# Design review: a minibinder for a Chloroflexota VOC domain-containing protein

## The starting design

The starting design was a 67-residue, three-helix minibinder against a VOC domain-containing protein from Chloroflexota, possibly one domain of that protein. All structures and binding effects here were predicted by computation, and none was measured.

Target: MPGERSVPCISSCGLLPSIQISESTCQWISSLGSSCSGARNEANGGQGLPANANISMCEAKRPQNSPQNLTGRMTMEYAINHVHIRAADPKKSALWYEKIFNAKIVSEREVMPGTITIGMQVGGPTRLNISSQPPNSSPDRAIPELHRLGLEHFGFHVEDLEAEMARFETEGIRVILPLTVTPQGIKLAYIEGPDDVVIELVQAAP

Starting binder: SSPYAGITVKDMRDALEVLPEEYKEKYAELILAYEYFKKNGSGIDLDLMREKIYKEMSEIKYNYYIQ

The two are predicted to dock like this:
Amino acid sequence: MPGERSVPCISSCGLLPSIQISESTCQWISSLGSSCSGARNEANGGQGLPANANISMCEAKRPQNSPQNLTGRMTMEYAINHVHIRAADPKKSALWYEKIFNAKIVSEREVMPGTITIGMQVGGPTRLNISSQPPNSSPDRAIPELHRLGLEHFGFHVEDLEAEMARFETEGIRVILPLTVTPQGIKLAYIEGPDDVVIELVQAAP
Amino acid sequence: SSPYAGITVKDMRDALEVLPEEYKEKYAELILAYEYFKKNGSGIDLDLMREKIYKEMSEIKYNYYIQ
């Protein structure tokens, strides 16, 4: 009996005889071709599509994070104040963040013997602090992998992730997860920063 | 304005490299078929094909890496 592994996708294009692809892949390709033929019916909606409107409970919901409580006293929303990075070479790392993310050094000091701390600002109120290890610290390093327990990564908002990913390629940045589009249309990617830090880049949906 | 506009073959190959192993054969075959159609002509909407390939790979990456 003839072999079936080389069955061409003939239903729409008619000519794929030289590509060895699976039957399921051939069917996938054929479904694209048939969508051009026009008069097809998705008749009869109502097949249990939950007509659920958007879950809009979170957008512009309550009047912001202003203090509000049961007794009228001031309450505060917490905010992330900073991310602290231990670095083998804090000055080299700071220069990397300046180059790659346009971060600005706003302080540098020796906090204790053998420890230097560089404070950085990156557009918003949250800061990056980059410190050397104190003497006799553990040699253990972060693992630049997703899914590990603990603090896995931190992220930056970007306006144009395609442009940033192209730039990162020319800069020789190690990419952990290339550009990925979520079901909601958010674009994201993960890169590796100095000392095996995992950094996410996030572009909001249109 | 599709979030998939401008997706290149390189973008598809980069995505393929990070897919879970069980998906790699399927999408490697689809990318190969796309390249064949692009070179030799076809009756298929190549932009639609490329966009659907990349969207499906993005959904797999999202479910595996992000969720």

The binder spanned two patches. Helices 2 and 3 met a target helix bearing T25, W28, I29 and L32. The binder's N-terminal loop, helix 1 and the latter part of helix 3 gathered around the target stretch from L177 to Y190.

Below, residues belong to the binder unless marked as the target's. Each mutant was made from, and compared with, the best design so far, called the parent.

## D14->K/E25->L/K52->N/Y54->F

D14 lay against target P178, K52 against target W28, and Y54 hydrogen-bonded to the backbone of target L179. E25 had no steady contact. This mutant was predicted to be a stronger binder and became the parent.

The pose shifted. K14 kept target P178 and added a salt bridge to target E169, N52 touched target W28 and L32, and F54 packed on target L179. L25 stayed uninvolved, while P3 gained a backbone hydrogen bond to target K187. Replacing an acid with a base near a glutamate plausibly helped, though no edit was isolated.

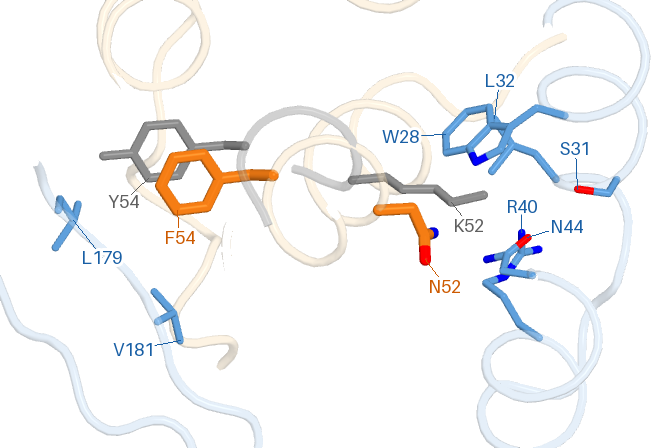
K52->N/Y54->F near target W28, L32 and L179, with old side chains gray, new ones orange and target residues blue. These views use one predicted model apiece and draw its polar contacts as dashes; only those that persist from model to model count as bonds in the text.

## K26->R/A33->K

K26 grazed target T25 and W28, and A33 grazed target I29. With this pair, the binder ended up binding far worse in the prediction, and the parent stayed.

No reliable pose emerged. A long, charged lysine may have fitted poorly where alanine faced a hydrophobic residue, but R26 could also have been responsible.

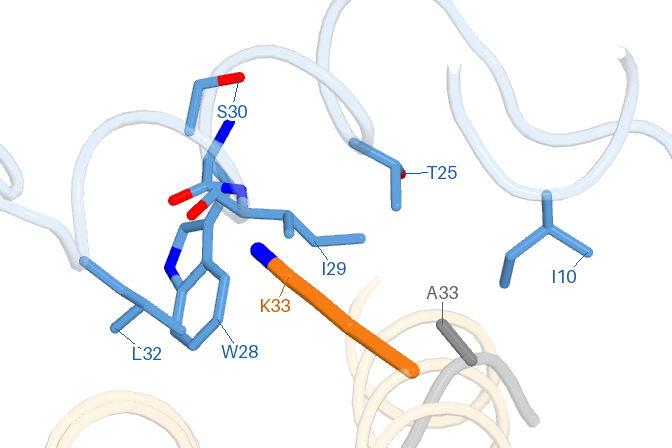
A33->K laid onto the parent's pose, near target T25, W28 and I29.

## K61->V

K61 packed on target L177 and T180 and hydrogen-bonded to T180 and the backbone of target P178 and L179. The model suggested that with valine the binder may well bind more avidly, and the edit was kept.

V61 retained the packing without the hydrogen bonds, and V18 gained contact with target L177. A compact hydrophobic group probably suited this spot better than a lysine, whose charge is costly to shield from water.

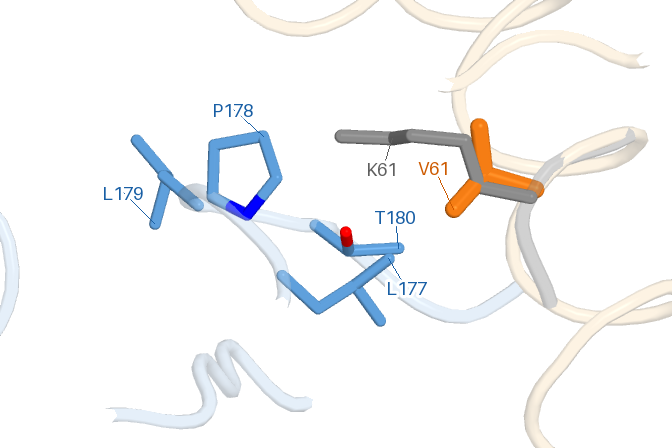
K61->V beside target L177, P178, L179 and T180.

## Y36->D/F37->I

Y36 rested on target L16 and I19, and F37 on target I29. After both edits, the complex was expected to form more readily, and this mutant became the parent.

D36 lay along target P17, S18 and I19, hydrogen-bonding to both the side chain and backbone of S18. I37 packed on target P17. A short hydrogen-bond acceptor seemed well matched to this loop, although the two edits shared the credit.

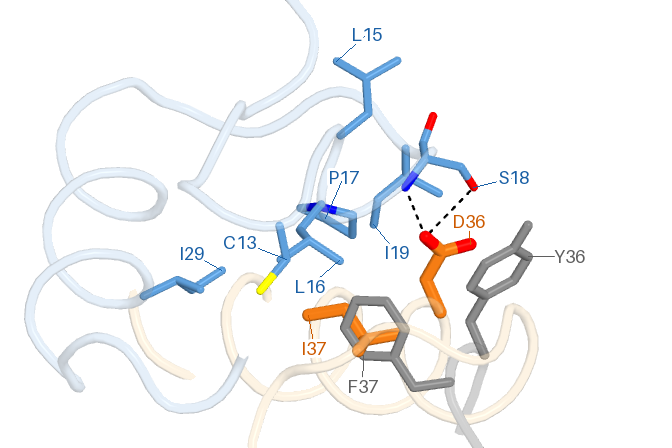
Y36->D/F37->I with target L16, P17, S18, I19 and I29.

## M12->L/R50->K/E51->R

None of these three residues touched the target steadily. The edited form was computed to grip the target more tightly and was carried forward.

The new side chains made no steady contacts either, though F54 gained packing on target V181. Any benefit was probably indirect, and the contacts did not reveal which edit supplied it.

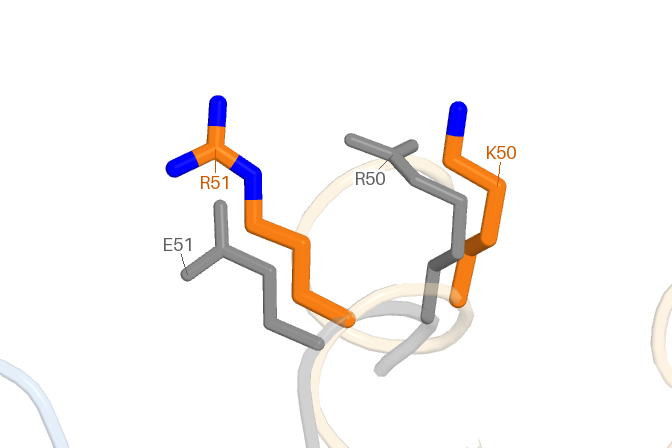
R50->K/E51->R, with no target residue close enough to be drawn.

## K10->E/K26->Q/Y64->I/Y65->R

K10 formed a salt bridge with target E169, and K26 brushed target T25 and W28. Y64 and Y65 made backbone hydrogen bonds to target H147, and Y65 also packed on target L146 and L177. This mutant was predicted to be a much weaker binder and was dropped.

E10 lost the salt bridge, Q26 only skimmed target T25, and I64 lost its hydrogen bond. R65 kept target H147 and L177 but lost L146. New packing of I66 on target T180 did not compensate. Charge reversal and the loss of aromatic rings were both plausible causes.

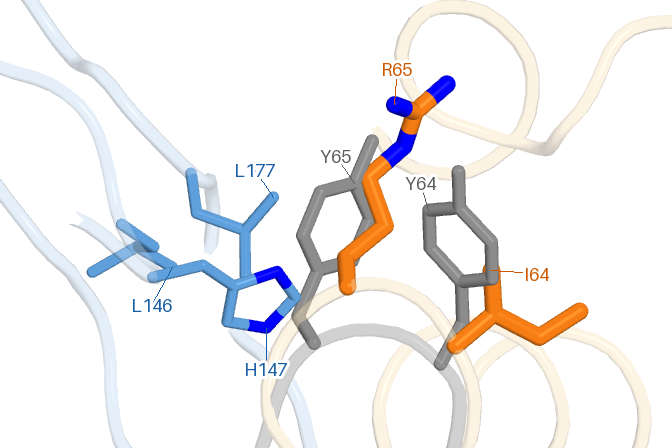
Y64->I/Y65->R near target L146, H147 and L177.

## L30->I

L30 packed on target T25 and W28. With isoleucine, the binder ended up with worse predicted binding, so leucine stayed.

I30 touched the same residues, leaving the contacts uninformative. Isoleucine branches closer to the backbone, which may have suited the helix or the local fit less well.

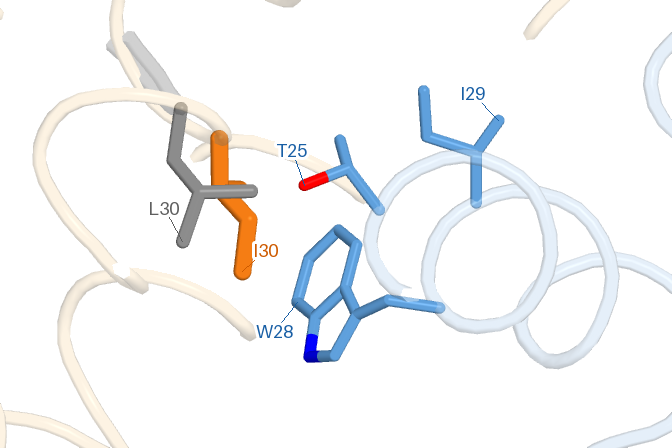
L30->I beside target T25, W28 and I29.

## K55->N

K55, in helix 3, had no steady target contact. With asparagine there, the binder was modelled as binding far less avidly, and the edit was discarded.

The complex could not be placed with confidence, and no lost contact accounted for that. Asparagine is a poorer helix former than lysine and might have unsettled helix 3.

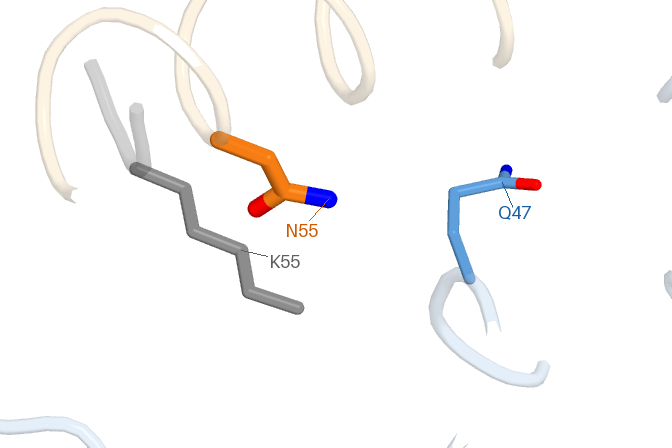
K55->N laid onto the parent's pose, near target Q47.

## S1->N/L30->I

S1 just reached target P206, while L30 sat on target T25 and W28. With both edits, the complex was expected to form less readily, and the parent was retained.

N1 remained marginal. I30 kept only target W28, and N52 lost its contact with that tryptophan. Since L30->I had been unfavorable alone, it was the likelier cause.

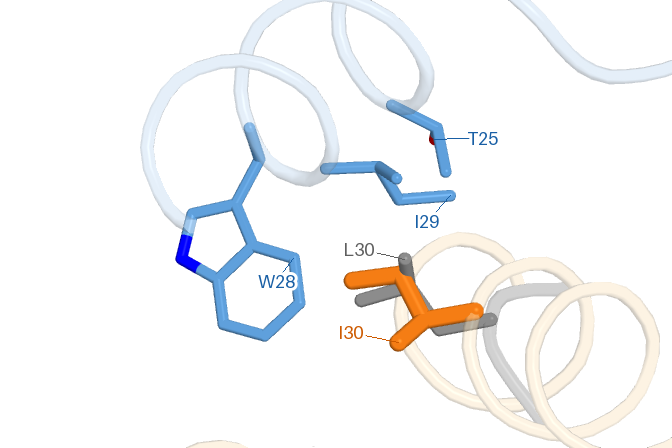
L30->I in the double mutant, with target T25, W28 and I29.

## K14->M/Y62->Q

K14 paired with target E169 and touched target P178, while Y62 covered target T182 and P183. This form was computed to grip the target far less tightly and was set aside.

M14 kept the proline contact but could not form the salt bridge. Q62 reached only target T182. Losing the charge pair, the ring against target P183, or both could explain the drop.

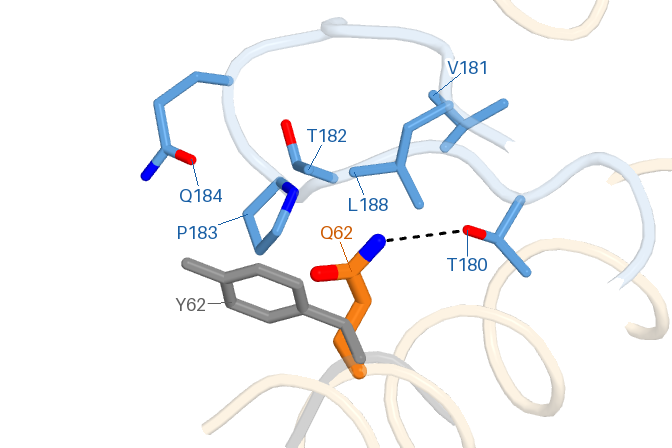
Y62->Q near target T182, P183 and Q184.

## P3->L/E29->T/A33->L

P3 packed on target V181 and G185. E29 lay against target I21, S22 and T25, hydrogen-bonding to the latter two, and A33 skimmed target I19, I21 and I29. This mutant was a weaker binder by prediction and was not kept.

In a shifted pose, L3 added target P206 and a backbone hydrogen bond to target K187, and L33 met target L16. However, T29 only grazed target I29, and L30, D36 and M49 each lost packing. The missing E29 hydrogen bonds may have outweighed the gains.

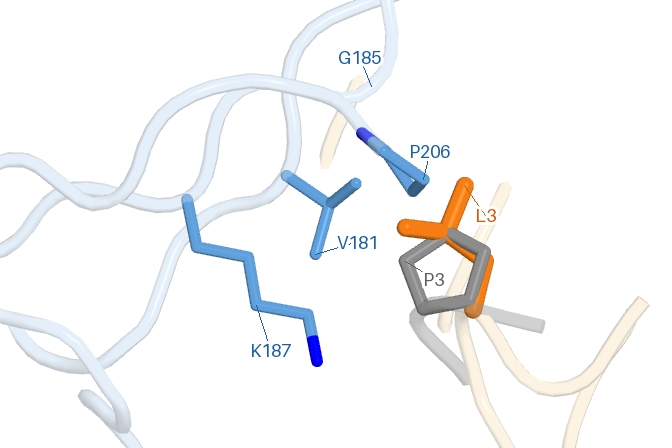
P3->L with the old binder laid onto the new pose, near target V181, G185, K187 and P206.

## E29->T

E29 hydrogen-bonded to the side chains of target S22 and T25 and to the S22 backbone. With this edit alone, the binder ended up binding worse in the model, and the parent stayed.

T29 made no steady contact, and L30, M49 and N52 lost packing along the target helix. Threonine was probably too short to replace a carboxylate that steadied the whole patch.

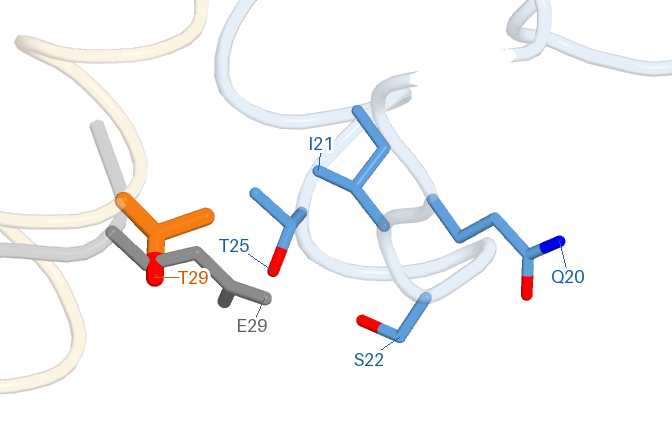
E29->T near target I21, S22 and T25.

## E29->F

Besides its hydrogen bonds, E29 supplied packing against target I21, S22 and T25. The prediction was that with phenylalanine the binder may well bind less avidly, so glutamate remained.

The pose moved, F29 only brushed target W28 and L32, and L30 and M49 lost packing. Together with the threonine result, this suggested that the position needed both reach and hydrogen bonding.

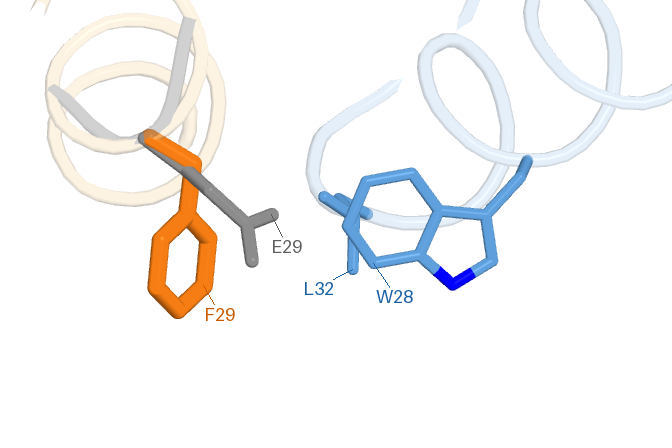
E29->F with the old binder laid onto the new pose, near target W28 and L32.

## I37->Y/E56->W

I37 rested on target P17, and E56 both packed on and hydrogen-bonded to target W28. With these edits, the complex was expected to form far less readily, and neither was adopted.

There was no trustworthy pose. Either large ring might have crowded the interface, and tryptophan could not stand in for glutamate as a hydrogen-bond acceptor.

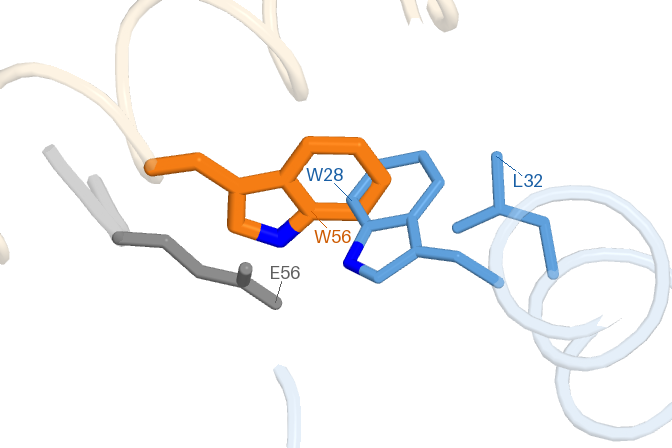
E56->W laid onto the parent's pose, near target W28 and L32.

## A33->R/I44->L/L48->S

A33 lightly touched target I19, I21 and I29, I44 grazed target C13, and L48 had no steady contact in the parent. This form was computed to grip the target less tightly and was dropped.

None of the new residues made steady contact. The pose shifted, and E29 lost its hold on target I21 and S22. Every enlargement of A33 accompanied poorer predictions, hinting at limited room, but none was tested alone.

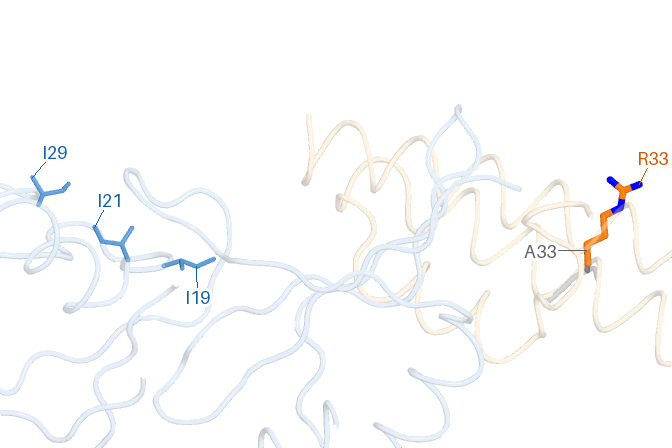
A33->R near target I19, I21 and I29.

## S58->F

S58 packed on target V181 and hydrogen-bonded to its backbone. This mutant was predicted to be a far weaker binder, and serine stayed.

No dependable pose was found. Phenylalanine removed the hydroxyl and was probably too bulky to sit so close to the target strand.

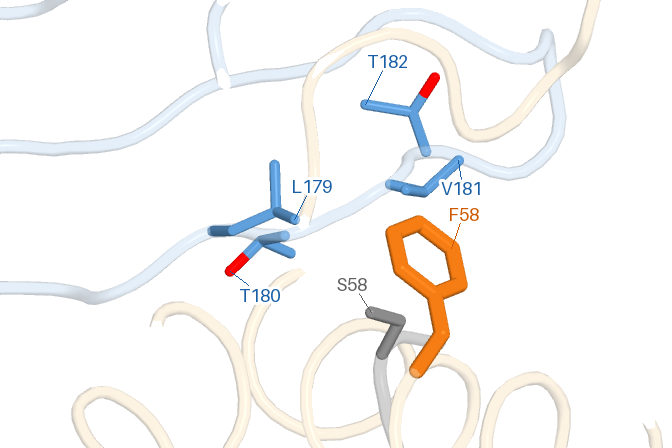
S58->F laid onto the parent's pose, near target T180, V181 and T182.

## What this target wants from a binder

The best design combined D14->K/E25->L/K52->N/Y54->F, K61->V, Y36->D/F37->I and M12->L/R50->K/E51->R. Its interface was modelled with confidence, and its predicted binding was far better than the starting design's.

Final binder: SSPYAGITVKDLRKALEVLPEEYKLKYAELILAYEDIKKNGSGIDLDLMKRNIFKEMSEIVYNYYIQ

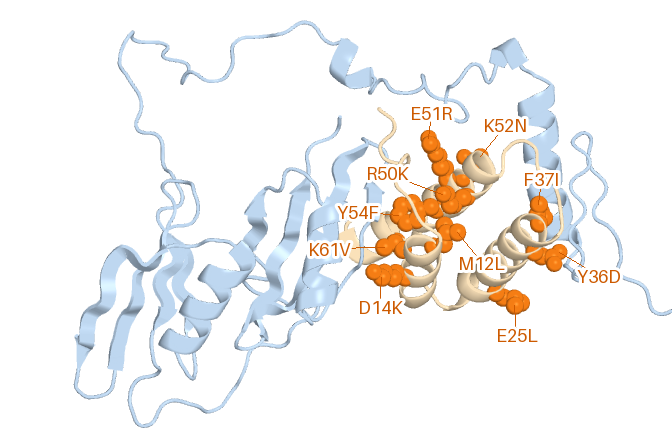
The final complex, with the target pale blue, the binder pale orange and side chains that differ from the start as orange spheres.

Along the target helix and its preceding loop, the predictions favored precise polar contacts beside hydrophobic packing. E29 bonded to target S22 and T25, D36 to target S18, and E56 to target W28. L30, M49 and I53 covered the helix, and I37 met target P17.

At the other patch, they favored lysines at 10 and 14 facing target E169, a small hydroxyl at 58 against target V181, and a compact hydrophobic residue at 61. F54, Y62, Y65 and I66 provided the surrounding nonpolar cover.

Single edits gave the firmest guidance: use V61, and keep E29, L30, S58 and even the non-contacting K55. Combined edits argued more tentatively against enlarging A33, placing large rings at 37 and 56, removing the positive charges at 10 and 14, or replacing the tyrosines at 62, 64 and 65.